# Design review of a nanobody against a bacterial nuclease domain

The target was a bacterial protein containing a Phage-Barnase-EndoU-ColicinE5/D-RelE like nuclease 3 domain, and the sequence used may represent only one domain of it. The site lay across several strands, with a helix and loops alongside.

Target sequence: MLVAKSVNGILIRITEERLNHVYTGHPEMKGCENLIVETIETSDLVLEGDYGALFAVKKYEKTPVSENKYLVVVYKESSNDGFLITSYFTRRYAKWRKVLWQR

Starting nanobody (VHH): QVQLVESGGGVVQPGRSLRLSCAASGFTEITYVDGWYRQAPGKQRELVAYIFSDGSYTRYADSVKGRFTISRDNSKNTMYLQMNSLKPEDTAVYYCARQGFSPDYKRYWGQGTQVTVSS

Predicted complex (target, then binder):
């Protein structure tokens, strides 16, 4: 199990079961566990998602799939802990969403 | 081709129970949120309850807490809403919805099922 500390100081649990869900939905994320942790801990920005989800976004100059992509990590916080929902690379993130935190 | 189909609506007396089902088909995302919404005549559609695809989180509108229970059976790709202690103000068309977290974020809706609570 990996753990990442969010920009709000909350420990986000990244279990093997959650990672397997990520890889099933987004096969390009296989082997990118360290980038998931890095993106949560050192986000460029965090966006408000629906149903209380948070979107950590970080730009990467080089990724396993291509250059100049954003990594989006979707996670949820409670008062004491949090967990990974999913993650994917994208050329564009949802800029219309409310910014909750920005570097 | 994705589809959500609600069932289980009907006319019942106050204090009675109904169970709604929402069967999903054609979806490829495995990480999503399913929700129940309702719309009474002349009112805006409102969230009633939601559940994450792995069952880890549920949330309820204050008006239904303690009376309604959302659940899912992933082997049947079906979400349920158990509605107990029904009141006339629960009368509405109930819609199920599914929303993933992919970059092209979209919420999908069923056609709705009528619930009428009257004497």

Residues are numbered sequentially along each chain, not by an antibody scheme. At the start, CDR1 and CDR2 lay against target R18 and T24 on the helix and K76, F83, I85 and T86 on the strands. CDR3 set its F101 against target F55, V74 and I85 and also reached target D50, Y88 and W96. Framework and CDR residues together surrounded target Y51.

All structures and binding outcomes here were predicted by computer, not measured, with designs compared by a model's score for the interface. Each design made one substitution in the template, meaning the best design up to that point.

1. I30Y replaced a CDR1 isoleucine that rested on target T24. By the score, the design was level with the starting nanobody, which remained the template. The tyrosine touched target G25 as well as T24, while binder Y57 lost contact with target F83. The larger ring seemed to be accommodated without net benefit.

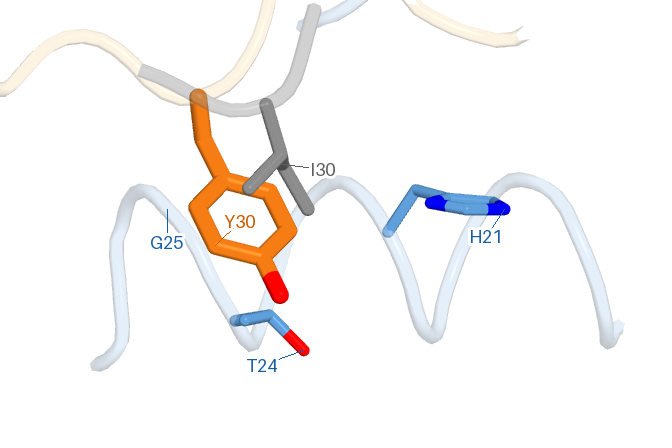
I30Y beside target H21, T24 and G25, with the old side chain in gray, the new one in orange and target residues in blue. Here and below, any dashes link polar atoms that lie close in one sampled model; the description keeps to bonds found in a majority of the models.

2. R107L put leucine in place of a CDR3 arginine that only grazed target D50 and Y51. The result was far inferior by the score and was set aside. The model could not place this binder reliably, so no new contacts could be read. The arginine may have mattered more than its light contact implied, perhaps through attraction to the acidic target D50.

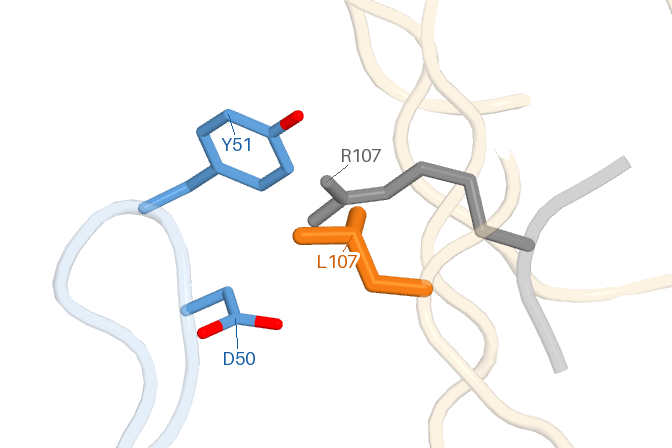
R107L shown with target D50 and Y51.

3. R107Y exchanged the same arginine, at the fringe of target D50 and Y51, for tyrosine. This design also scored as far inferior, and the template stood. Again no dependable pose emerged. A large side chain capable of hydrogen bonding was apparently no replacement for a flexible, positively charged one.

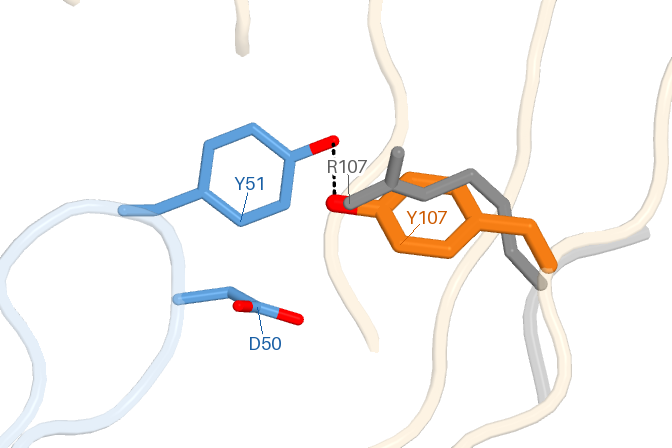
R107Y shown with target D50 and Y51.

4. D54I substituted isoleucine for the CDR2 aspartate that formed a salt bridge with target R18. The design was superior by the score and became the template. I54 packed against target R18, F83 and I85. Elsewhere, binder F52 reached target Y51 and binder Y105 hydrogen-bonded to target R97, although binder Y57 left target F83. Covering this largely nonpolar patch was probably worth more than the salt bridge, whose partners must give up water to pair.

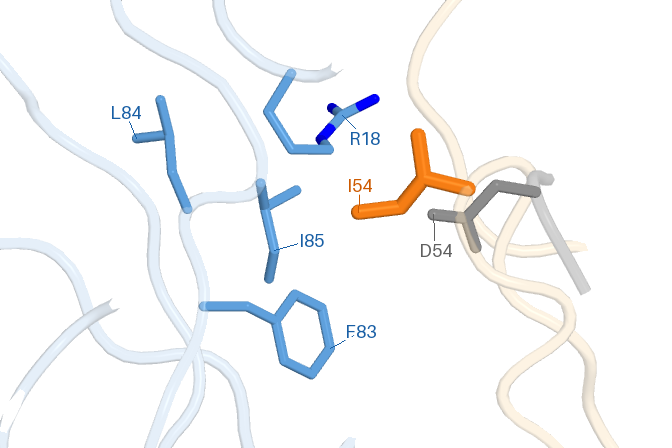
D54I among target R18, F83, L84 and I85.

5. I30Y was applied to the template carrying D54I, in which I30 contacted target H21, T24 and G25. It proved inferior by the score and was dropped. Of those partners the tyrosine kept only H21, while binder F101 added target A53. Isoleucine now seemed to fit this stretch of helix more closely than the rigid ring could.

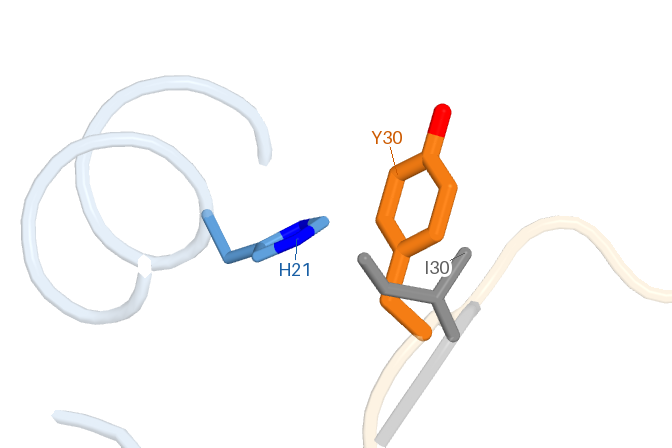
I30Y near target H21, with the old binder laid onto the new pose.

6. V33I lengthened by one carbon a CDR1 valine lying against target Y51. The score placed it as inferior, so valine stayed. I33 still touched target Y51, but the hydrogen bond from binder Y105 to target R97 disappeared. The added bulk may have nudged CDR3, although the local contact offered no explanation.

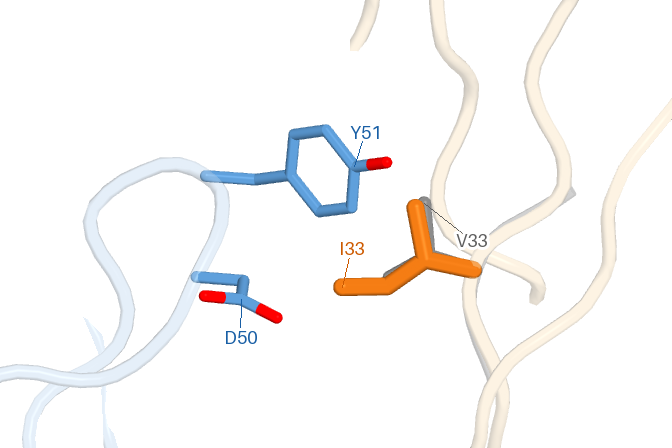
V33I beside target D50 and Y51.

7. R107L was made in the current template, where R107 formed a salt bridge with target D50. The design was inferior by the score and was not kept. Leucine merely brushed target Y51, and binder Y105 stopped packing against target D50, though binder F101 gained target A53. Losing the charge pair was the likeliest cost.

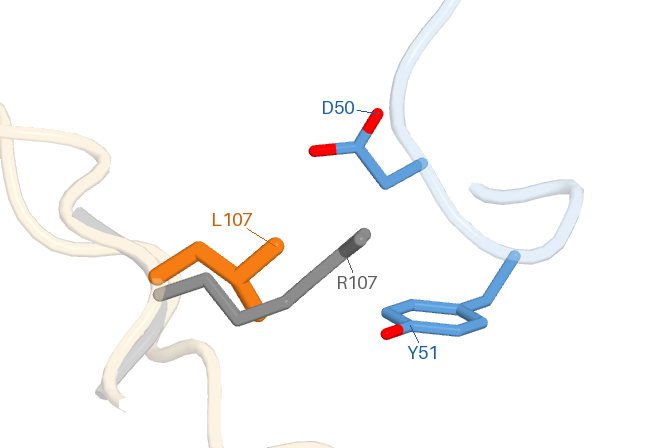
R107L next to target D50 and Y51.

8. S102Y placed tyrosine at a CDR3 serine that made only glancing contact with target Y88. Superior by the score, this design became the template, now carrying D54I and S102Y. Y102 lay against target Y88 and T90 and hydrogen-bonded to T90, and binder Y57 regained target F83. In exchange, target Y88 lost its hydrogen bond with the backbone of binder F101 and its contact with binder P103, and binder Y105 no longer packed against target D50. The ring's wider coverage of the strand and its new hydrogen bond presumably outweighed these losses.

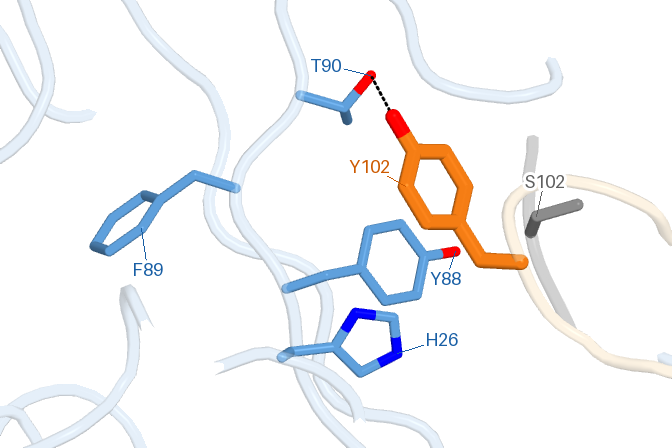
S102Y with target H26, Y88, F89 and T90.

9. G55R added an arginine side chain to a CDR2 glycine that scarcely reached target R18. By the score it was far inferior, and glycine was retained. R55 touched target F83 but brought its positive charge close to target R18. Contacts also shifted in CDR3, where F101 and P103 recovered target Y88, F101 left target F55, and Y102 lost its hydrogen bond to target T90. Charge repulsion probably compounded the difficulty of fitting a large residue here.

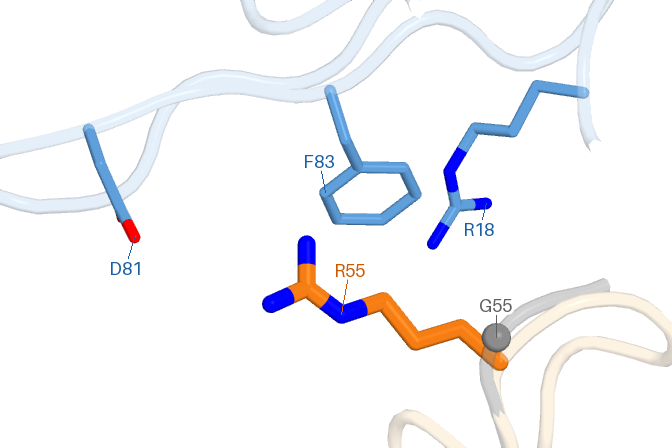
G55R near target R18, D81 and F83.

10. P103A changed a CDR3 proline that had no consistent contact with the target. The alanine version came out inferior by the score and was discarded. A103 reached target Y93 and A94, and CDR1 and CDR2 gained hydrogen bonds to target H21 and K76, respectively. However, binder Y102 lost both its packing and its hydrogen bond with target T90. Proline restricts the backbone and may have held the loop in the shape that Y102 needed.

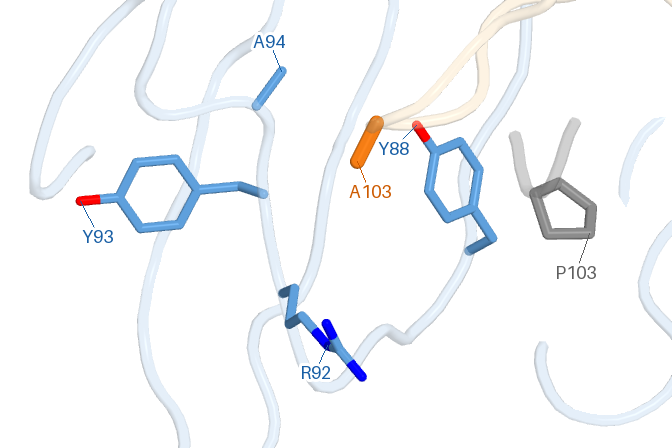
P103A with target Y88, R92, Y93 and A94, the old binder laid onto the new pose.

11. I30Y was introduced alongside D54I and S102Y, where I30 again lay on target H21, T24 and G25. The design was far inferior by the score, leaving the template unchanged. Y30 held only target T24, and neighboring binder T31 lost its hydrogen bond to target H21 and its contact with target T86. New contacts elsewhere with target H26, F55 and F83 did not compensate. The ring appeared to unseat CDR1 from the helix.

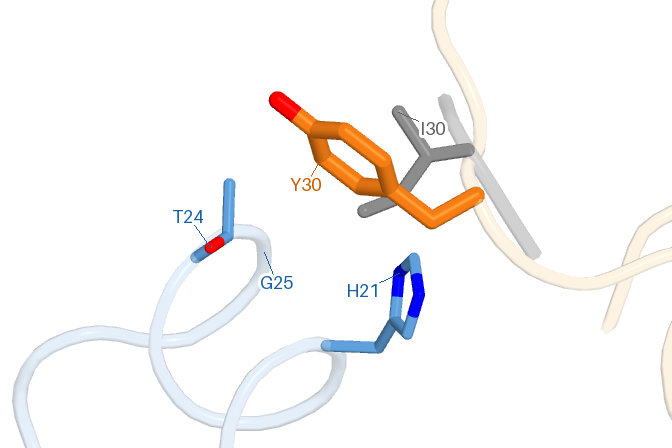
I30Y alongside target H21, T24 and G25.

12. R107Y replaced the CDR3 arginine, which in this template hydrogen-bonded to target Y51. The score rated it far inferior, and arginine stayed. The predicted pose was too uncertain to interpret, so loss of the charge and the hydrogen bond remained only a plausible cause.

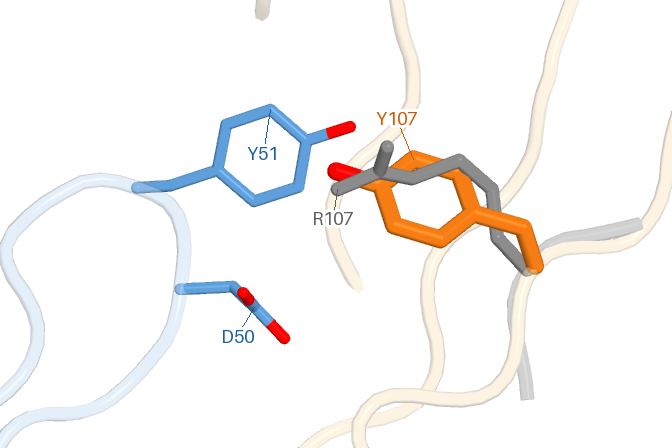
R107Y with target D50 and Y51, the variant laid onto the earlier design's pose.

13. I54D restored the original aspartate where isoleucine now touched target R18, H21 and I85. The reversion was far inferior by the score and was not adopted. The salt bridge with target R18 returned, but the isoleucine's packing was gone and binder F52 lost target Y51. Together with design 4, this suggested that nonpolar contact suited the position better than charge pairing.

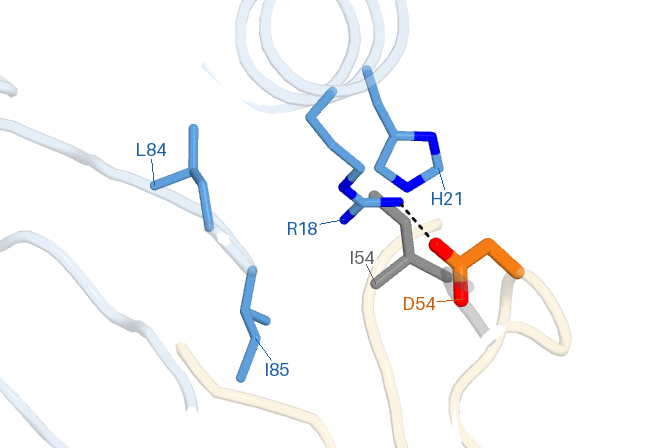
I54D among target R18, H21, L84 and I85.

14. R107V put a short, branched valine in place of the arginine hydrogen-bonded to target Y51. This design was far inferior to the template by the score and was rejected. The model settled on no trustworthy arrangement of the complex. Like leucine and tyrosine, valine lacked the positive charge that seemed to suit the area around target D50.

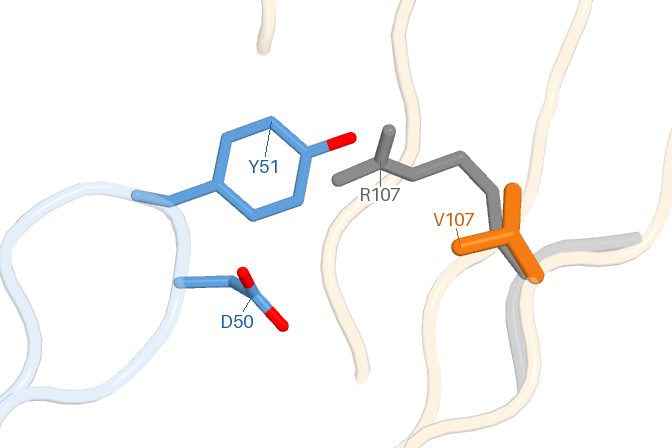
R107V with target D50 and Y51, the variant laid onto the earlier design's pose.

15. Y57Q swapped a CDR2 tyrosine resting on target K76 and F83 for glutamine. The two designs were comparable by the score, and the template kept tyrosine. Q57 contacted the same target residues, which suggested that an aromatic ring was not required there.

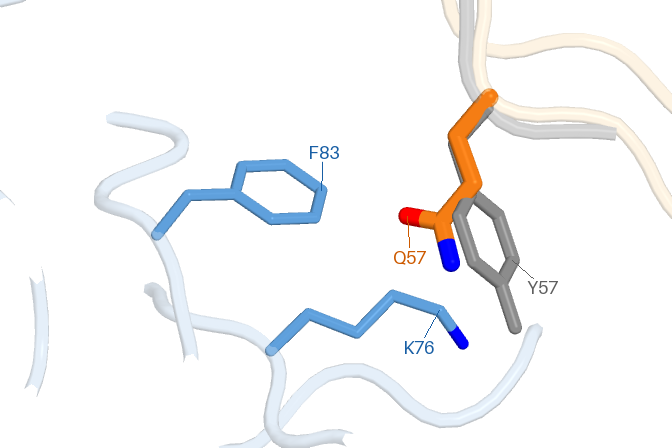
Y57Q beside target K76 and F83.

16. G55Y installed tyrosine at the CDR2 glycine that lightly touched target R18. It was inferior by the score and was not carried forward. Y55 and binder I54 both met target F83, and CDR3 added target H26 and F55. In CDR1, however, I30 lost target G25 and T31 lost its hold on target H21 and T86. Bulk at this position probably shifted the binder, at less cost than arginine, which also brought a repelling charge.

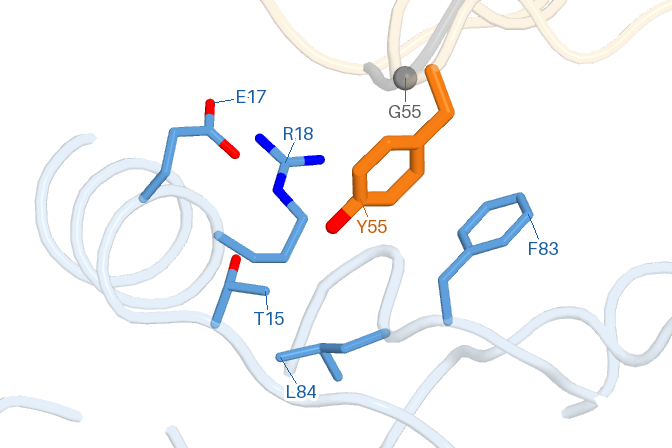
G55Y with target T15, E17, R18, F83 and L84.

The best design overall was design 8, carrying D54I and S102Y. It was far superior to the starting nanobody by the score, and its interface was predicted with confidence.

Final sequence: QVQLVESGGGVVQPGRSLRLSCAASGFTEITYVDGWYRQAPGKQRELVAYIFSIGSYTRYADSVKGRFTISRDNSKNTMYLQMNSLKPEDTAVYYCARQGFYPDYKRYWGQGTQVTVSS

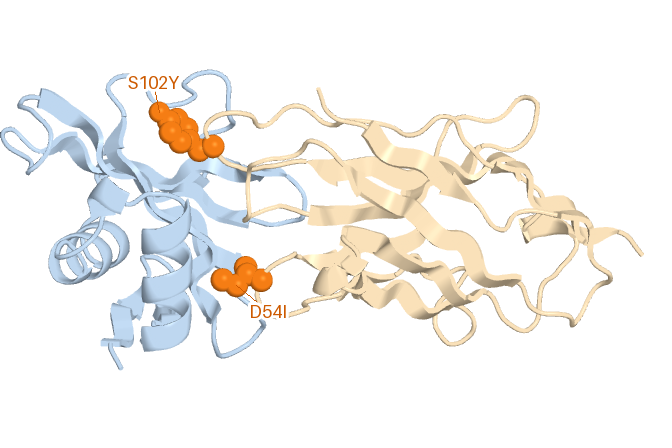
The whole final complex, with the target in pale blue, the binder in pale orange and the side chains changed by D54I and S102Y as orange spheres.

The predictions favored a binder that covered the target's strands with nonpolar and aromatic side chains. The clearest gains came from isoleucine at binder position 54, against target R18, H21 and I85, and tyrosine at 102, against target Y88 and T90. They also favored retaining binder R107 near target D50 and Y51, I30 on the helix, the small V33 beside target Y51, and P103, probably for loop shape. Binder position 57 accepted either tyrosine or glutamine.

The rest of the modelled interface was never varied, so its preferences remained untested. Binder F101 lay on the hydrophobic patch of target F55, V74 and I85, while binder Y37, Y50, F52 and Q99 gathered rings and hydrogen bonds around target Y51. Binder T31 hydrogen-bonded to target H21, and binder Y105 rested on target W96.

The predictions disfavored aspartate at binder position 54 despite its salt bridge, and every uncharged replacement tried at 107. They also disfavored large residues in place of binder G55, especially a positive one beside target R18. Tyrosine at binder position 30 was neutral at first but increasingly costly in later templates, so tolerance in one template was a poor guide to the next.